# Side-chain changes in a minibinder for a Suppressor of fused-like protein

The target is a Suppressor of fused-like domain-containing protein from Bacillales.

Target sequence: MKTFIEFLEDNLGEILYGFGDDAESAELPFQIVKFSKGPFQKTTTYSTLGLSNHILASPENEMEIRQELIMVSYSEFGDEGIPGILHQVGMSILKDHSALLRGDVIGPYGSLFDDSNLEALYSSIPVYFHDSFHSYDIDTNSSILMTWLIPITSQEAGFISKQGWDSFEDILEEKDPDLVDFYRESIV

Starting binder sequence: MSERETIPQLAERFGLSSRLAAILVMYGISGSDLPKDEERMARLRELGEEDLISSETRKEIRELLSR

Folding the sequences together gives this model.
Amino acid sequence: MKTFIEFLEDNLGEILYGFGDDAESAELPFQIVKFSKGPFQKTTTYSTLGLSNHILASPENEMEIRQELIMVSYSEFGDEGIPGILHQVGMSILKDHSALLRGDVIGPYGSLFDDSNLEALYSSIPVYFHDSFHSYDIDTNSSILMTWLIPITSQEAGFISKQGWDSFEDILEEKDPDLVDFYRESIV
Amino acid sequence: MSERETIPQLAERFGLSSRLAAILVMYGISGSDLPKDEERMARLRELGEEDLISSETRKEIRELLSR
């Protein structure tokens, strides 16, 4: 049976390094790890590791959820604030014991990155990865959802609030923006 | 008060792949929605036609709906 780390490496390439104070890594509820690949050429993936050790409630129904969060960027963008964002969102999930589902918007927080219009995050399934990456079975009673956090503009967050995530995803399909380009313009 | 259901339990109860069960849960669809809620069944039909979901998963959704 493939371990969760092997599952991640099969889909995301080799672990490059983790983030945090080495002396205190064991004290954090989860770590942030960078992988060598993303779903597109010249991209890399950042993932929480260990967030899924915690049982979360679905905000919408009676489902029990275990979850890890990912972000994808071009490798040349650098790490910048990406690990901090994943840490902050993961800590908020643990504080509330409530999972993120597709369509959830986190923020807006003001600009997420220097010289960027991206101010909020949109929670999604990792649609650009192979279907086998969407979940990992720990055993016959437990699985982990892989959840993609997509930086979005405040205009996009406002659109979702007013028109719904269904309408936003219709526009995503139509316009097919470069979602891993953290300098992209709003599509709404 | 209902007990919480896990994704593998949902998959076993309705004969779903773990992949499909995970997607349904991310769309806010639970076991209580599947058998009886006409609105949620309509949403499941829409998922079976959505381009952002793989063709393999859309095929599984269509099979589920044919039961």

All structures and binding effects here come from computation rather than measurement.

## Round 1: tyrosine 27 to asparagine

Changing binder tyrosine 27 to asparagine would impair recognition of the target. True?

Not true; predicted recognition improves, and this variant becomes the parent, the design that further changes build on. In helix 2, Tyr27 hydrogen-bonds to target Arg102 and rests against it and Trp165. Asn27 keeps the hydrogen bond without the bulk. The smaller residue may let the binder settle closer, since its Ile23 now meets target His134 and its Leu52 meets target Val127.

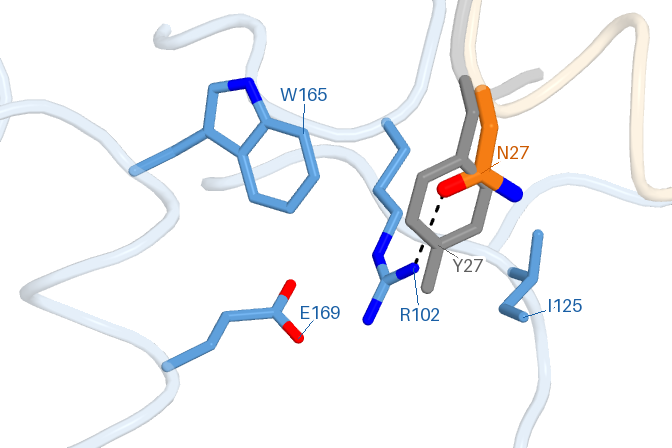
Tyrosine 27 (gray) to asparagine (orange), with target Arg102, Ile125, Trp165 and Glu169 in blue. Each close-up shows one of several predicted models, with close polar atoms joined by dashes; only those that persist from model to model count as bonds in the text.

## Round 2: proline 8 to valine, arginine 19 to glutamate

Does changing proline 8 to valine and arginine 19 to glutamate give tighter binding than the parent's?

No, predicted binding is far less tight. The parent's Pro8, in helix 1, lies along target residues Thr140 to Ser143, and its Arg19, in helix 2, forms a salt bridge with target Asp131. The variant cannot be placed reliably on the target. Repulsion between Glu19 and that aspartate is plausible, but the two effects cannot be separated.

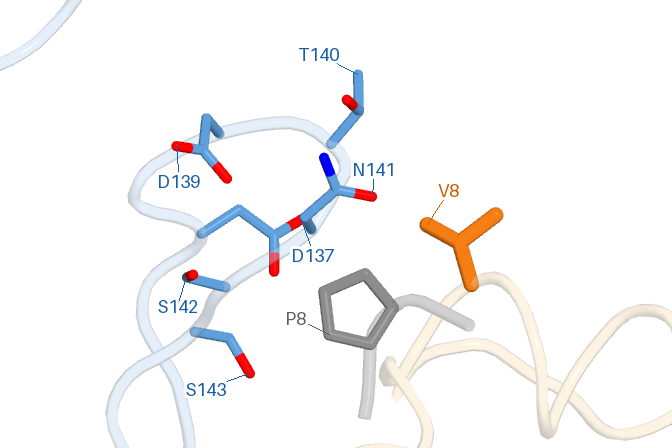
Proline 8 to valine, overlaid on the parent's pose, near target Thr140 to Ser143.

## Round 3: leucine 52 to lysine

Is leucine 52 to lysine expected to enhance or reduce affinity?

It is expected to do neither, so the parent stays. Both residues touch target Val127 from a binder loop, suggesting that lysine's hydrocarbon stem can stand in for leucine.

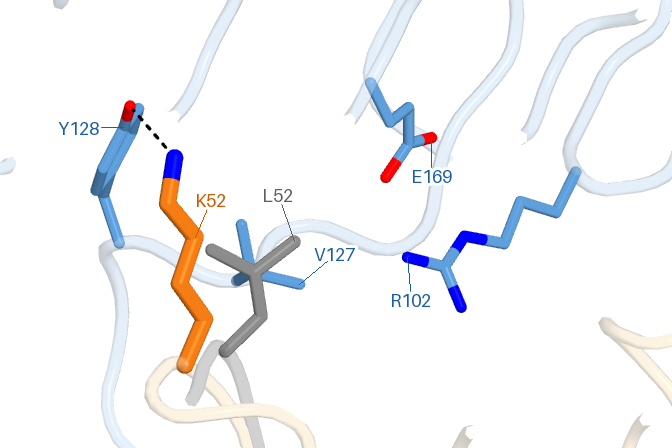
Leucine 52 to lysine, with target Arg102, Val127, Tyr128 and Glu169.

## Round 4: isoleucine 53 to valine

Would isoleucine 53 to valine strengthen the binder's grip?

No, modelled binding stays roughly where it was, and the change is not kept. In this loop, Ile53 only grazes target Ile125, and Val53 only grazes target Asp131. With so little contact, a slightly shorter side chain probably matters little.

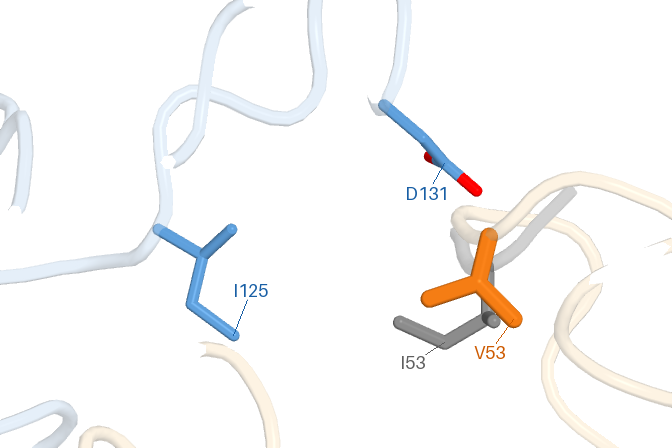
Isoleucine 53 to valine, with target Ile125 and Asp131.

## Round 5: glutamate 5 to methionine

Would ordering the glutamate 5 to methionine variant give me a better binder?

No, the prediction is a worse binder. The loop residue Glu5 leans on target Met63 and makes backbone hydrogen bonds with target Glu62 and Glu64. Methionine removes a negative charge close to Glu62, which might seem helpful, yet no dependable binding arrangement emerges. The contacts do not explain the loss.

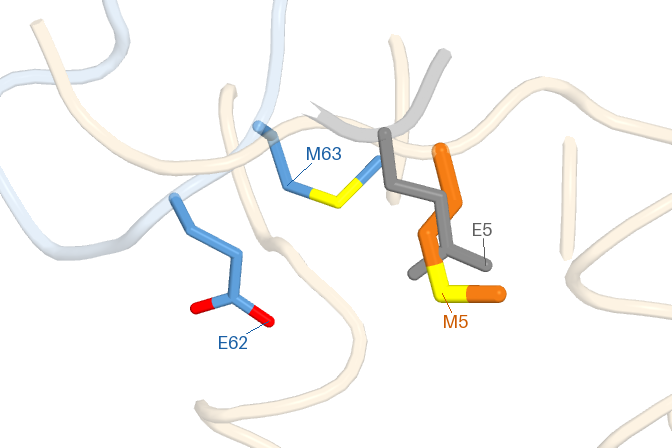
Glutamate 5 to methionine, overlaid on the parent's pose, with target Glu62 and Met63.

## Round 6: isoleucine 7 to proline

Isoleucine 7 to proline would impair recognition of the target. True?

Not true; predicted recognition improves greatly, making this the new parent. Pro7 keeps isoleucine's contact with target Leu145, which binder Val25 now also reaches, while binder Ala22 meets target His134. Proline often suits the start of a helix, so it may steady helix 1 in a shape that fits.

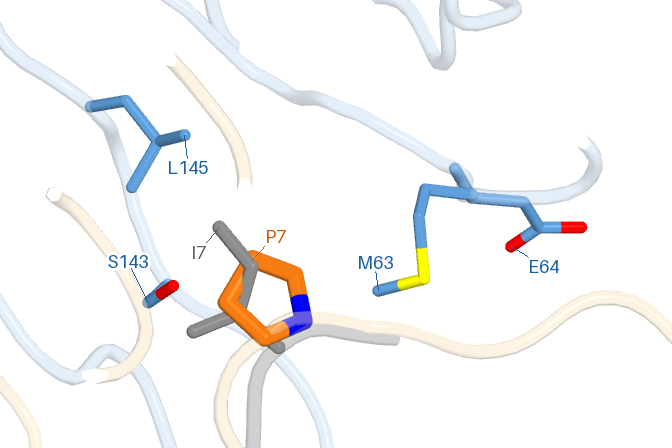
Isoleucine 7 to proline, with target Met63, Glu64, Ser143 and Leu145.

## Round 7: glutamate 5 to arginine, serine 54 to aspartate

With glutamate 5 to arginine and serine 54 to aspartate, does the variant bind more tightly than the parent?

Yes, far more tightly in the prediction, and both changes carry forward. Arg5 retains the contact with target Met63 and the backbone bond to target Glu64, and its positive charge may suit that acidic loop. In another binder loop, Asp54 gives up serine's hydrogen bond to target Asp131 and sits near the like-charged target Glu173. Arginine looks the more favorable chemically, but neither change is tested alone.

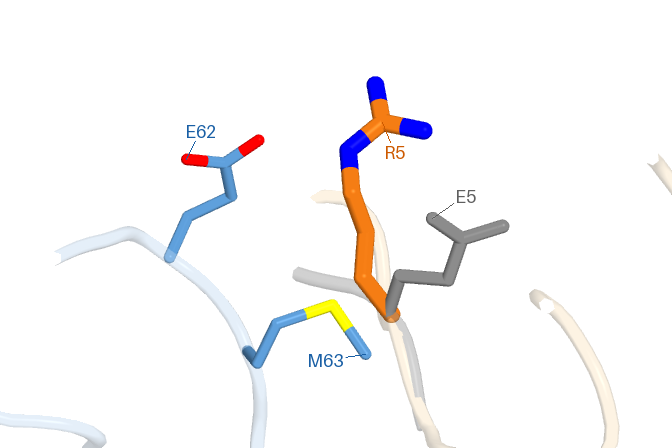
Glutamate 5 to arginine, with target Glu62 and Met63.

## Round 8: methionine 26 to tryptophan

Is methionine 26 to tryptophan expected to be affinity-enhancing or affinity-reducing?

It is expected to be strongly reducing. Met26, in helix 2, nestles among target Leu101, Ile125, Leu145 and Thr147. Trp26 preserves the backbone bond to target Arg102 but loses Leu101 and Thr147, and binder Pro7 and Val25 both part from Leu145. The rigid ring probably crowds a pocket that flexible methionine fits.

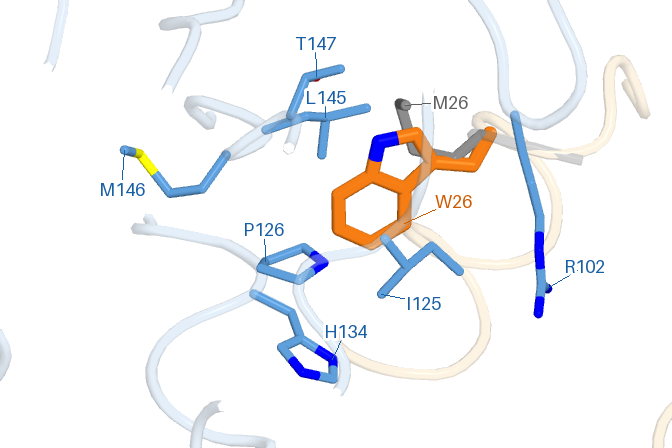
Methionine 26 to tryptophan, with target residues including Arg102, Ile125, Leu145 and Met146.

## Round 9: arginine 19 to asparagine

Would arginine 19 to asparagine strengthen the hold on the target?

No, it greatly weakens the computed grip. Asn19 touches target His134 but loses arginine's salt bridge to target Asp131. Because this change comes alone, it gives cleaner evidence than round 2 that a long, positive side chain matters here.

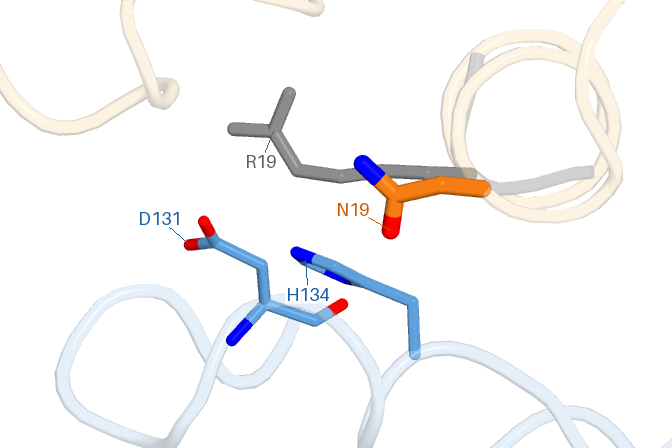
Arginine 19 to asparagine, with target Asp131 and His134.

## Round 10: proline 7 to lysine, proline 8 to leucine

Would I get a better binder by ordering proline 7 to lysine with proline 8 to leucine?

No, a far worse one is predicted. The parent's prolines sit against target Leu145 and Asn141 to Ser143. The variant docks differently, with Lys7 finding no consistent partner and Leu8 just brushing target Val33. Losing both rings may loosen the start of helix 1, though each change's share is unknown.

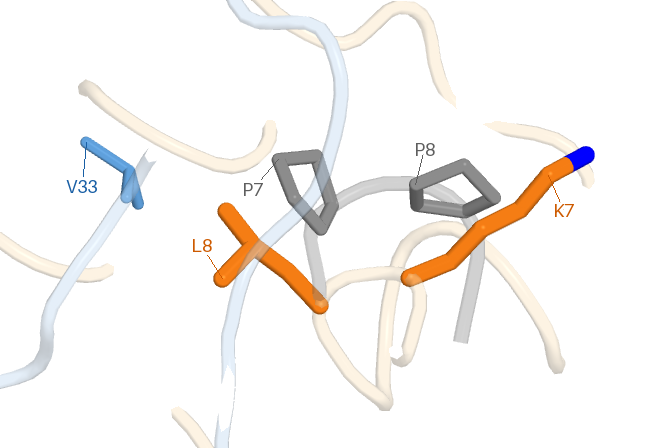
Proline 7 to lysine and proline 8 to leucine, with the parent overlaid on the new pose and target Val33 drawn.

## Round 11: serine 18 to asparagine, isoleucine 29 to histidine

Serine 18 to asparagine together with isoleucine 29 to histidine would impair recognition. True?

Not true; predicted recognition holds steady, and the parent stays. In helix 2, Asn18 hydrogen-bonds to target Asp137 just as serine does. In the following loop, Ile29 only skims target Asn61 and Met63, while His29 makes a backbone hydrogen bond to Asn61. Gains and losses elsewhere may balance out.

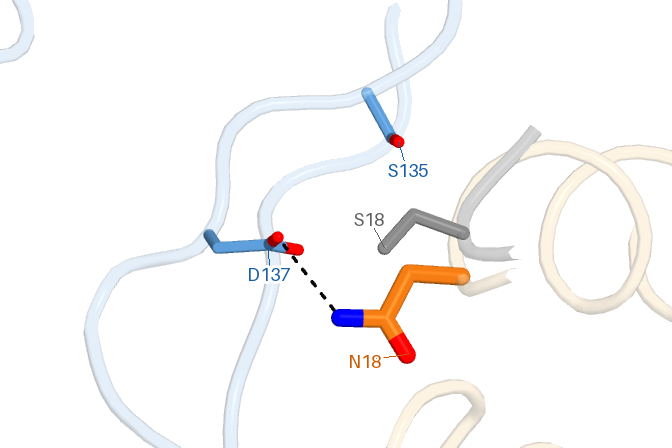
Serine 18 to asparagine, with target Ser135 and Asp137.

## Round 12: valine 25 to tryptophan

Does the valine 25 to tryptophan variant bind more tightly than the parent?

No, it is predicted to bind far less tightly. Val25, in helix 2, fits against the hydrophobic target residues Met63, Ile65 and Leu145. The variant has no trustworthy placement, probably because tryptophan is too large for that space.

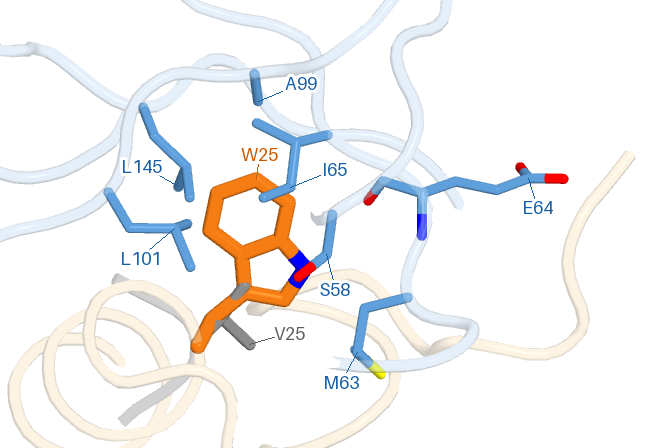
Valine 25 to tryptophan, overlaid on the parent's pose, near target Met63, Ile65, Leu101 and Leu145.

## Round 13: proline 8 to aspartate

Should proline 8 to aspartate raise or lower affinity?

It is expected to lower it sharply. Asp8 stays against target Asn141 and Ser142 and adds hydrogen bonds to Ser142 and Ser143, but brings negative charge near target Asp137. Binder Thr6 and Gln9 also lose their hydrogen bonds to Asn141. Every variant lacking Pro8 fares far worse, so the ring itself may matter as well as charge.

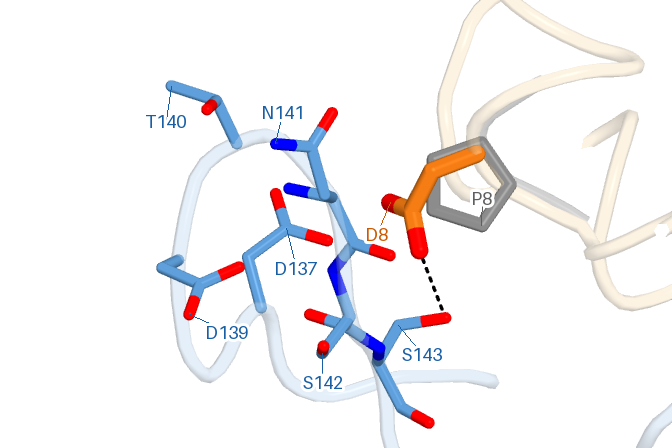
Proline 8 to aspartate, with target Asp137 and Asp139 to Ser143.

## Round 14: glycine 28 to alanine

Would glycine 28 to alanine firm up the binder's grip?

No, the predicted grip is much weaker. Just past helix 2, Gly28 makes a backbone hydrogen bond to target Asn61. With alanine, the binder's position on the target becomes uncertain. This turn may need backbone angles that favor glycine, or may lack room for a methyl group.

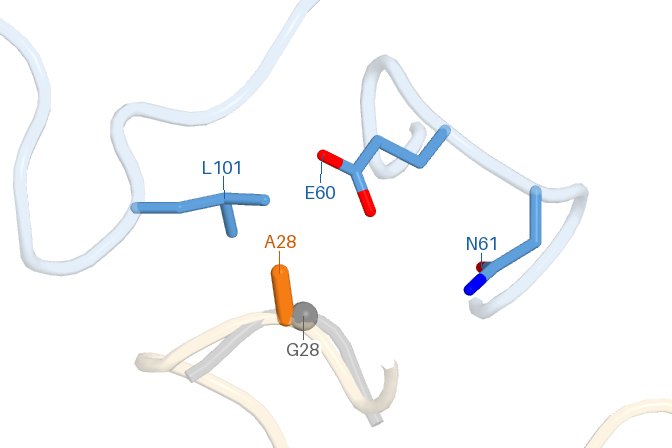
Glycine 28 to alanine, overlaid on the parent's pose, with target Glu60, Asn61 and Leu101.

## Round 15: leucine 52 to aspartate

Would ordering leucine 52 to aspartate give me a better binder than I have now?

No, it is predicted to be far worse. In this parent, Leu52 only brushes target Arg102. Asp52 touches target Val127 but lies near the negative target Glu169, and binder Arg19 loses its salt bridge to target Asp131. Since an earlier parent tolerates lysine here, negative charge is a likelier cause than the loss of leucine.

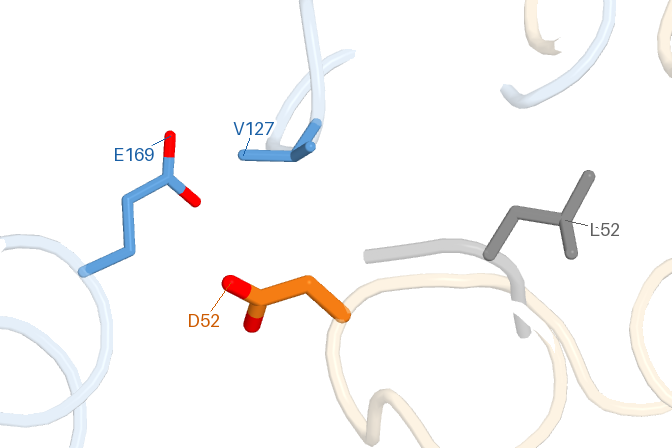
Leucine 52 to aspartate, with the parent overlaid on the new pose, near target Val127 and Glu169.

## What this target wants from a binder

The best design is the parent from round 7, with predicted binding far better than the start's. It carries glutamate 5 to arginine, isoleucine 7 to proline, tyrosine 27 to asparagine and serine 54 to aspartate.

Final sequence: MSERRTPPQLAERFGLSSRLAAILVMNGISGSDLPKDEERMARLRELGEEDLIDSETRKEIRELLSR

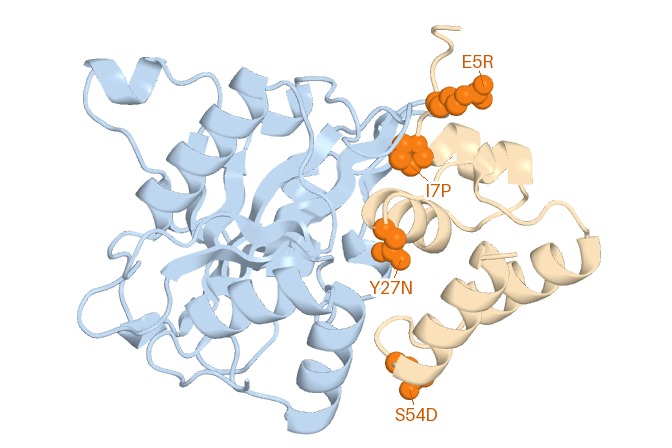
The final complex, with the target pale blue, the binder pale orange and side chains that differ from the start as orange spheres.

The predictions favor moderately sized hydrophobic residues in helix 2: Val25 against target Met63, Ile65 and Leu145, and Met26 in the neighboring pocket. They also favor a compact hydrogen-bonding residue at 27 facing target Arg102, glycine at 28, and prolines at 7 and 8 to begin helix 1.

Around this center, the acidic target surface appears to suit positive side chains. Binder Arg19 pairs with target Asp131, and Arg5 lies along an acidic loop, though its benefit is seen only alongside Asp54. Binder Arg4, Arg58 and Arg62 also form modelled salt bridges but are untested. Binder positions 18, 29 and 53 tolerate the changes tried.

The predictions argue against tryptophan at binder position 25 or 26, aspartate at 8 or 52, methionine at 5, and giving up Arg19, Gly28 or the proline pair.